# Substitutions in a nanobody against a RelE/ParE family toxin

The target, a type II toxin-antitoxin system toxin from Planctomycetia: MAEPLRFHPLVADDLAAATAWYDEISIELGNRFRHTVDARFDSIEQWPESYGIADAPLRVARVDRFPYLIVFEHSPAATEVVGVFHSAANPNKWRARKQ

The starting nanobody, numbered sequentially rather than by an antibody scheme: EVQLVESGGGLVQPGGSLRLSCAASGRTSSIVVMAWYRQAPGKGRELVAGIRLTGSTRYADSVKGRFTISRDNAKNTLYLQMNSLRPEDTAVYYCAATGVFVPWDRLANPDAMDYWGQGTLVTVSS

This is the structural model for those sequences.
Amino acid sequence: MAEPLRFHPLVADDLAAATAWYDEISIELGNRFRHTVDARFDSIEQWPESYGIADAPLRVARVDRFPYLIVFEHSPAATEVVGVFHSAANPNKWRARKQ
Amino acid sequence: EVQLVESGGGLVQPGGSLRLSCAASGRTSSIVVMAWYRQAPGKGRELVAGIRLTGSTRYADSVKGRFTISRDNAKNTLYLQMNSLRPEDTAVYYCAATGVFVPWDRLANPDAMDYWGQGTLVTVSS
Repeated sequence: MAEPLRFHPLVADDLAAATAWYDEISIELGNRFRHTVDARFDSIEQWPESYGIADAPLRVARVDRFPYLIVFEHSPAATEVVGVFHSAANPNKWRARKQ
Repeated sequence: EVQLVESGGGLVQPGGSLRLSCAASGRTSSIVVMAWYRQAPGKGRELVAGIRLTGSTRYADSVKGRFTISRDNAKNTLYLQMNSLRPEDTAVYYCAATGVFVPWDRLANPDAMDYWGQGTLVTVSS
């Protein structure tokens, strides 16, 4: 049974910045980004353990065809998206979200 | 601890337009899904449109192409632009929100939502 995803409060800001960038290029590209991220969230919610641990205990899911990573943590109690970061960003930003 | 307050309802002729607003306050950063539901006299609440944290949207078939849901994150406000209104759109419209990422199919059930506004009446009549 899939567990509901929870989201760090700053994830909304992450997504707003990224989608604004792609929307400025074209509506079609922005929509592709939104759809790809949304589908990845669905996949993480259903199969969180299918994604590898990149910086324990953090797992990473790639946003296909885009240079963005969804960083999340999964335990028996919960799955939480920590952030959506550009793939070139320093992983230290991931740990800062978890304190 | 999220409060939702709707506004913008009223009486409008068939073919007209209205824009509903829903102001959110409190712990709004935890909201991951917002939606508009409506309830016509003698009927249950039904999903009109939903918007996820990603900006992805879903509409009931009966309103697709006529209604547009949007969210202004800076103002913590949800909107519903309703165009080409029909008498069957007459209902009390409710803003709802949840901090849980639920499948689109589950949004059809109002029990998926944690927070509700008081509702705003839209009457479409000649």

The site combined a target strand with neighbouring helices. In the binder's CDR1, S29 touched target P9 and V32 touched target F7. In CDR2, R52 formed salt bridges with target D38 and D42, L53 lay against target F7, V11, A12 and L15, and T54 met target V37, D38 and F41. In CDR3, V100 rested on target P4, and F101 on target F7 and F41.

All structures and outcomes here were computed rather than measured, so real binding may differ.

## CDR2 and the helical face

With V32→Y + T54→I + V100→I in place, the target was predicted to be engaged better than by the starting nanobody. Binder Y32 added contact with target F41 and a hydrogen bond to D38. Binder I54 gave up threonine's bond to target D38, packing against L15, T19, R34 and V37 with a backbone hydrogen bond to R34. Binder I100 stayed on target P4.

Elsewhere, binder F101 gained a backbone hydrogen bond with target L5, and binder R106 a salt bridge with target E45. No substitution could be credited alone, and all three entered the working design.

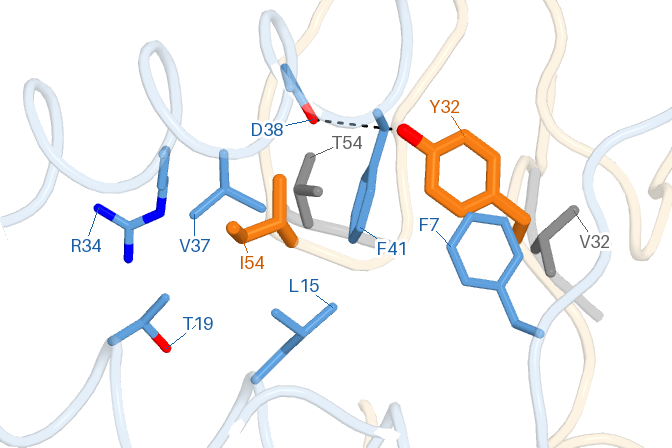
T54→I and V32→Y near target F7, L15, R34, D38 and F41, with old side chains gray, new ones orange and target residues blue. Here and below, any dashes link polar atoms that lie close in one sampled model; some don't hold up in repeat predictions, and the text doesn't count them.

R52→Y had a strongly unfavorable predicted effect on binding. Arginine had paired with target D38, whereas the mutant could not be placed reliably and was dropped. Losing a positive charge beside this acidic patch was a plausible cause.

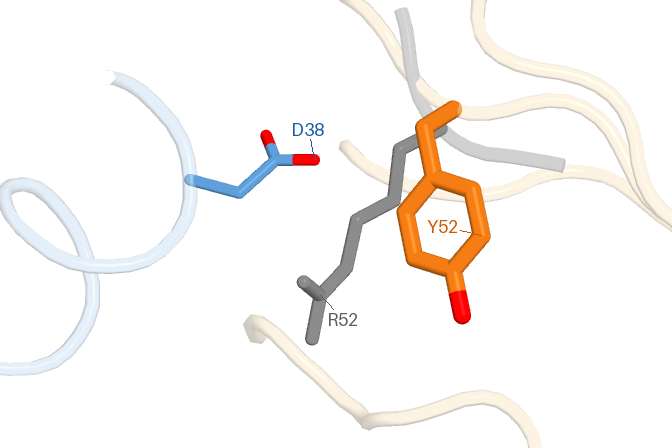
R52→Y beside target D38.

The modelled interface for I54→V + I100→L + R106→L was far worse than the working design's, with no dependable pose. The binder's I54 had reached the target helices, its I100 target P4, and its R106 target E45. Shorter reach, altered branching or lost charge could each have mattered.

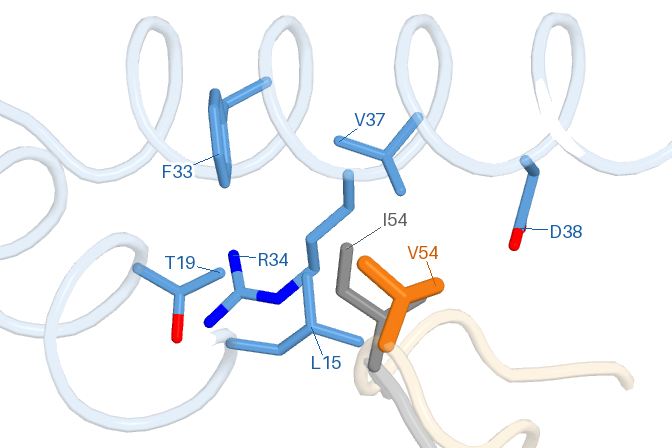
I54→V among target L15, T19, R34 and V37.

In the model, I54→S + S56→K + I100→D appeared to leave the binder much worse at binding. No trustworthy pose emerged. The mutant replaced hydrophobic side chains facing the target helices and P4, along with a serine that had hydrogen-bonded to target D38, so the cause could not be isolated.

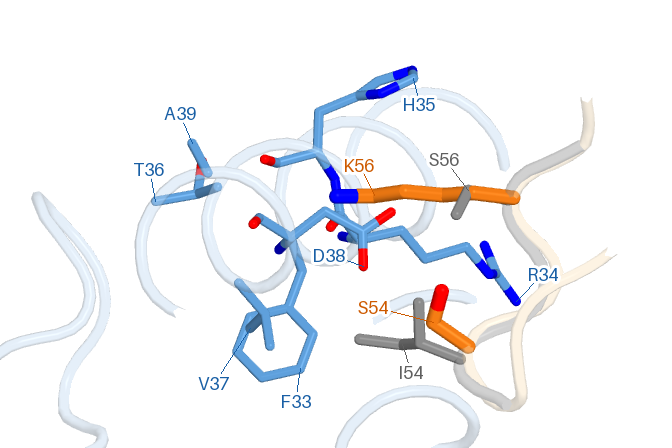
I54→S and S56→K laid onto the earlier pose, near target R34, V37 and D38.

## Along the target strand

Predicted affinity following Y32→V + I100→D + A108→G turned out far lower, and the binding geometry was uncertain. Binder Y32 had contacted target F7, D38 and F41, while binder A108 had no steady partner. Aspartate may have suited the target's nonpolar P4 poorly, but it was not tested alone.

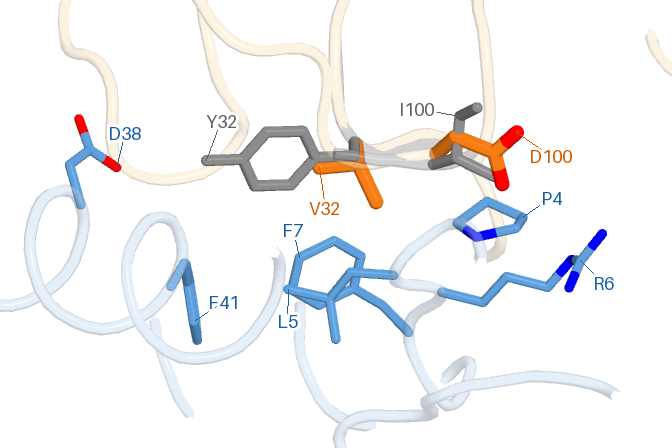
Y32→V and I100→D laid onto the earlier pose, near target P4, F7, D38 and F41.

With S29→V, predicted engagement was far poorer than with the working design. Serine had sat against target P9, and the mutant had no reliable placement. A branched side chain may have crowded that spot or disturbed CDR1, so serine stayed.

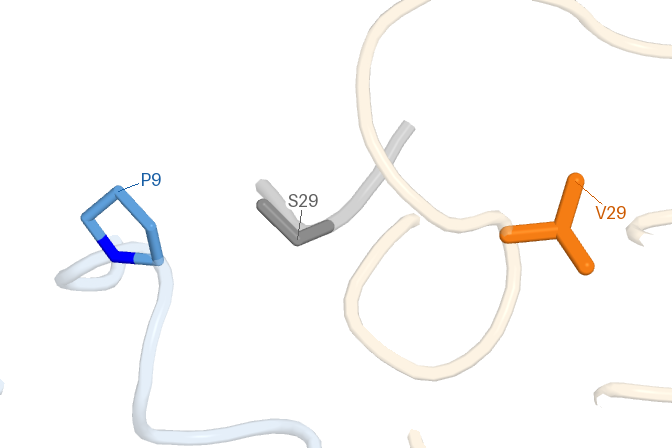
S29→V laid onto the earlier pose beside target P9.

The reversion I100→V was computed to favor binding. Valine kept the contact with target P4 and also touched target R6, suggesting that the smaller side chain fitted better beside the strand. It joined the working design, showing that a helpful group of substitutions can contain one worth undoing.

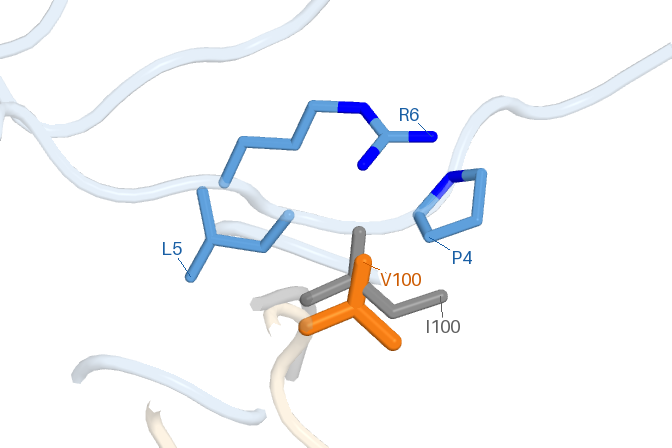
I100→V beside target P4, L5 and R6.

For Y32→V + R52→V, the predicted interface fell far below the working design's, and no pose was convincing. Binder Y32 had covered target F7 and F41, and binder R52 had paired with target D38. Valine offered neither the ring's reach nor the charge, and either loss could have contributed.

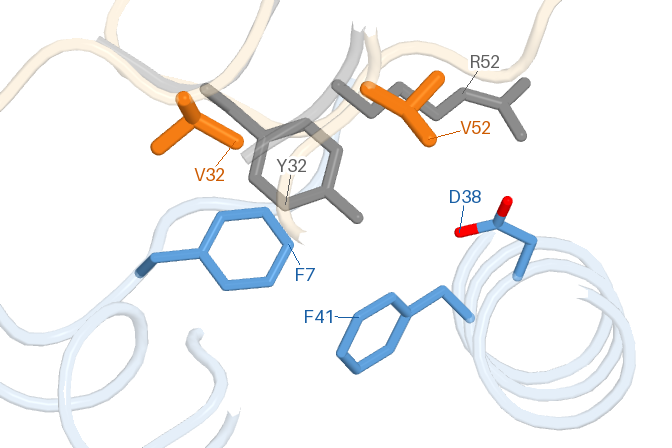
Y32→V and R52→V near target F7, D38 and F41.

## The flanks of CDR1 and CDR2

R58→N appeared to leave the modelled binder better at binding, and it was carried forward. Neither arginine nor asparagine touched the target steadily, so the contacts did not explain the gain.

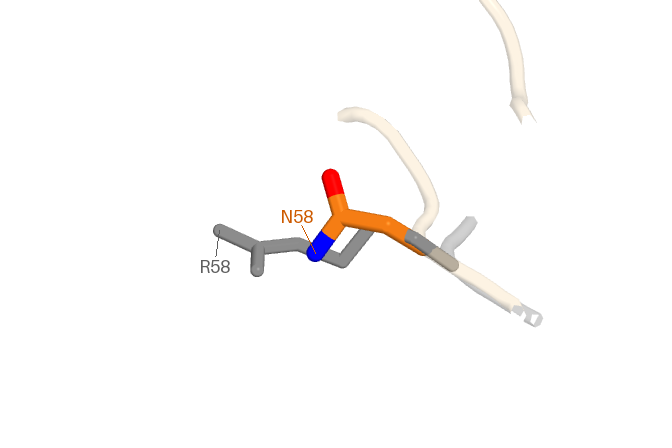
R58→N, with no target residue close enough to be drawn.

Expected affinity after Y32→V + V33→T + I54→T came out much lower. Binder V32 kept target F7 but lost F41, and binder position 33 had no steady contact either way. Binder T54 hydrogen-bonded to target D38 but no longer reached T19 or R34. Reduced helix packing was one possible reason.

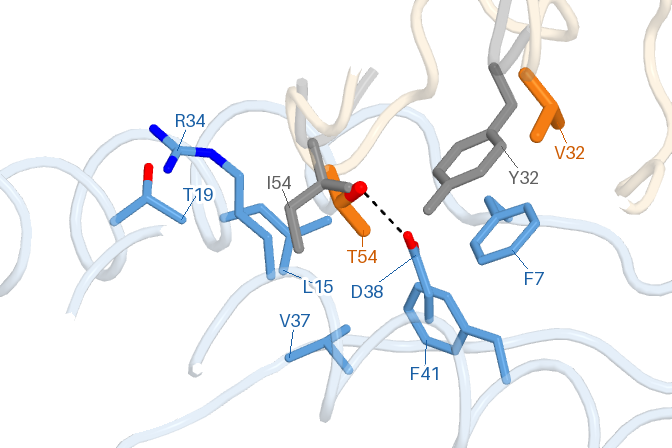
I54→T and Y32→V among target F7, T19, R34, D38 and F41.

## Around target F7, D38 and F41

With F101→W in place, the target was predicted to be engaged less well than by the working design. Tryptophan kept phenylalanine's contacts with target L5, F7, F41 and D42, added D38 and E45, and hydrogen-bonded to D42. Binder Y32 also gained a hydrogen bond to the backbone of target A12. These additions did not explain the decline, and the mutant was set aside.

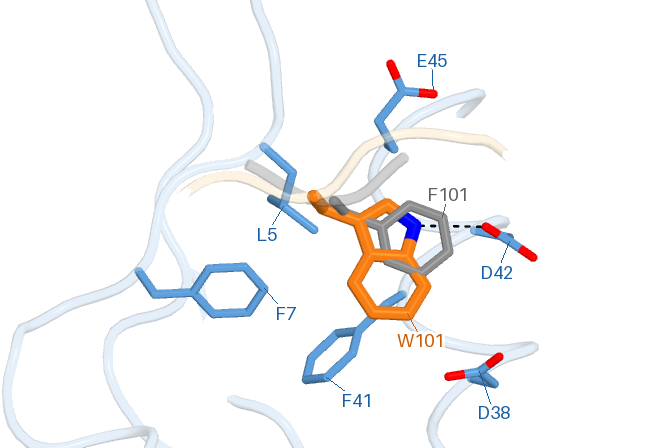
F101→W against target L5, F7, F41, D42 and E45.

I54→T alone was strongly unfavorable for predicted binding. Threonine gained a hydrogen bond to target D38 but lost target L15, T19 and the backbone bond to R34. Binder R106 also lost its salt bridge with target E45. The polar contact apparently could not replace isoleucine's hydrophobic reach.

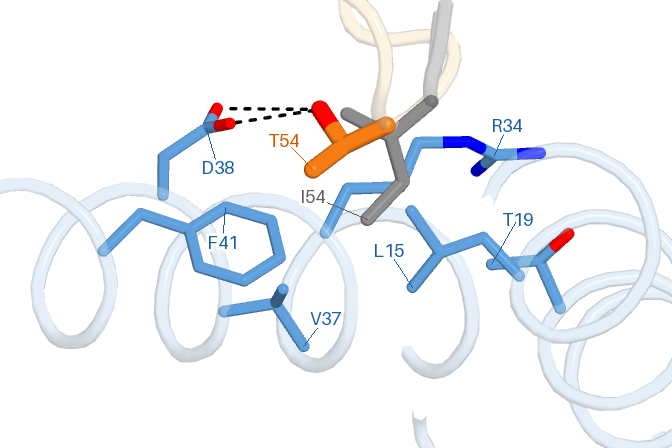
I54→T among target L15, T19, R34 and D38.

The computed interface for Y32→V + F101→W was better than the working design's, and both substitutions were kept. Binder V32 touched only target F7, releasing F41. Binder W101 covered target L5, F7, D38, F41 and E45 and hydrogen-bonded to D42. Binder L53 gained target F7 and L15, and binder R52 a salt bridge with target D42, although binder I54 lost its backbone bond to target R34.

Tryptophan had hurt when position 32 was tyrosine, so its value depended on that partner. Plausibly the two large rings competed for room around target F7 and F41, and valine relieved the crowding.

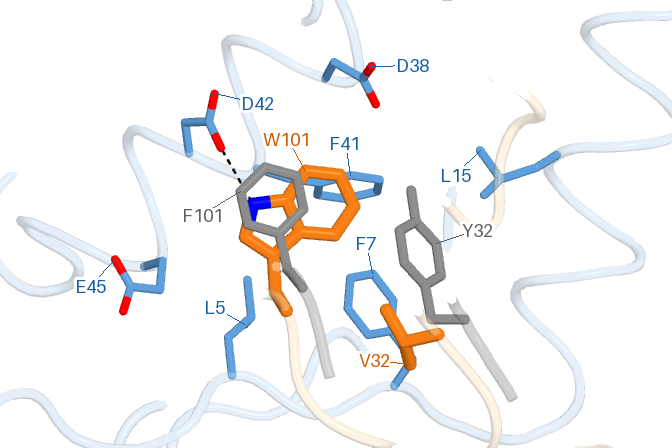
F101→W and Y32→V near target F7, L15, F41 and D42.

## The hydrophobic patches and their acidic border

In the model, I54→S + V100→D left the binder far worse at binding. Serine exchanged the helix packing for a hydrogen bond to target D38, and aspartate lost hold of target P4. The pose shifted, breaking binder W101's backbone bond to target L5 and binder R52's salt bridge with target D42.

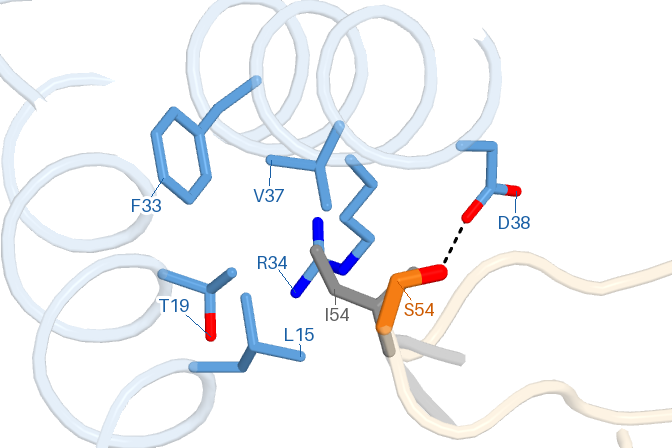
I54→S among target L15, T19, F33, V37 and D38.

Predicted affinity following W101→M dropped sharply, with no credible pose. Methionine is hydrophobic, but it probably could not replace the broad ring against target F7 and F41, and it lacks the NH that had bonded to target D42.

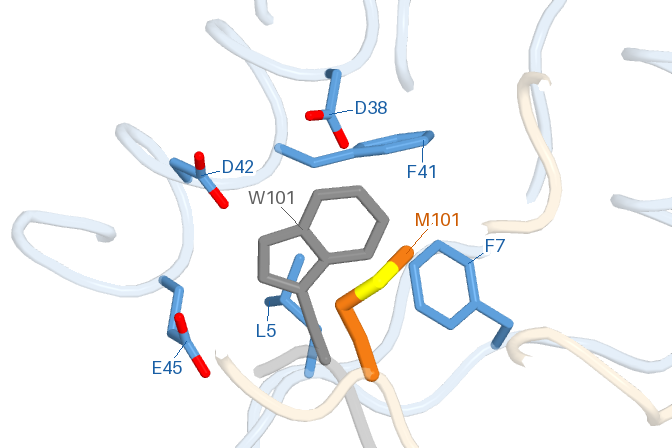
W101→M near target L5, F7, F41 and D42.

With only I54→S, modelled engagement was again far worse than with the working design. Packing against target L15, T19, F33, R34 and V37 gave way to a hydrogen bond with D38. As with threonine, a small polar residue seemed unable to fill this patch, and no change at binder position 100 was needed for a large loss.

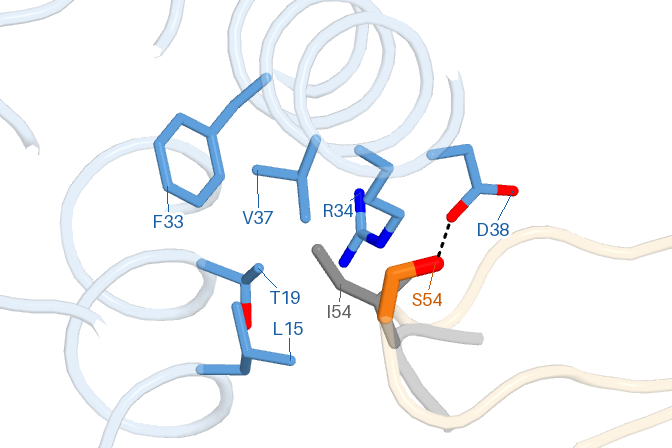
I54→S beside target L15, T19, F33, R34, V37 and D38.

V32→D was computed to be highly unfavorable for binding. Aspartate still touched target F7, but binder L53 lost that contact, and binder R52 and W101 lost their bonds to target D42. A carboxylate beside an aromatic ring and near an acidic patch was probably costly to bury.

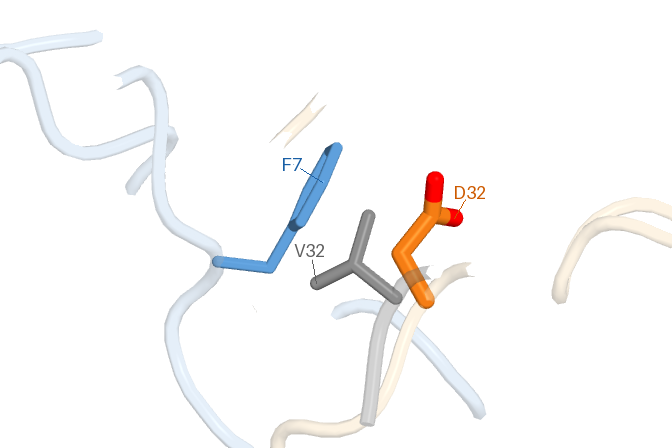
V32→D beside target F7.

The predicted interface for W101→N was much poorer than the working design's, and the mutant could not be positioned with confidence. Asparagine can donate a hydrogen bond, as tryptophan had to target D42, so the missing ring surface over target L5, F7 and F41 likely mattered.

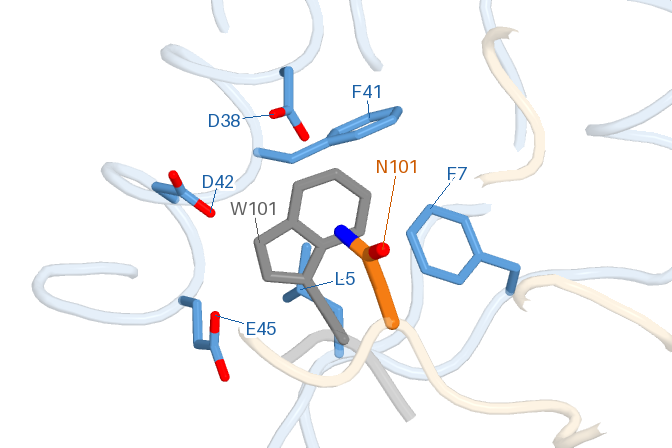
W101→N near target L5, F7, F41 and D42.

## What this target wants from a binder

The best design overall carried T54→I + R58→N + F101→W. It was predicted to bind far better than the start, with a confidently modelled interface.

Its sequence: EVQLVESGGGLVQPGGSLRLSCAASGRTSSIVVMAWYRQAPGKGRELVAGIRLIGSTNYADSVKGRFTISRDNAKNTLYLQMNSLRPEDTAVYYCAATGVWVPWDRLANPDAMDYWGQGTLVTVSS

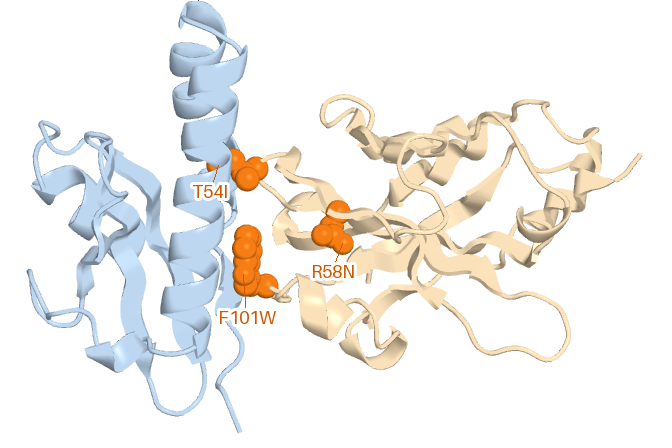
The whole final complex, with the target pale blue, the binder pale orange and side chains that differ from the start as orange spheres.

The predictions favored hydrophobic anchors on the binder: isoleucine at 54 against target L15, T19, F33, R34 and V37, and an aromatic ring at 101 over target F7 and F41, its backbone bonded to target L5. Tryptophan was preferred there when paired with a small, nonpolar valine at binder position 32. Binder L53 extended the packing, and valine at binder position 100 suited target P4 better than isoleucine.

Around these anchors, the favored binder complemented the acidic surface, with its R52 paired with target D38 and D42, its S56 bonded to target D38, and its R106 paired with target E45. Of those, only R52 was tested alone. The predictions also preferred binder S29 to valine and N58 to arginine.

They argued against small polar residues at binder position 54, methionine or asparagine at 101, aspartate at 32, replacing R52, and combining Y32 with W101. Aspartate at 100 remained suspect, though it appeared only alongside other substitutions.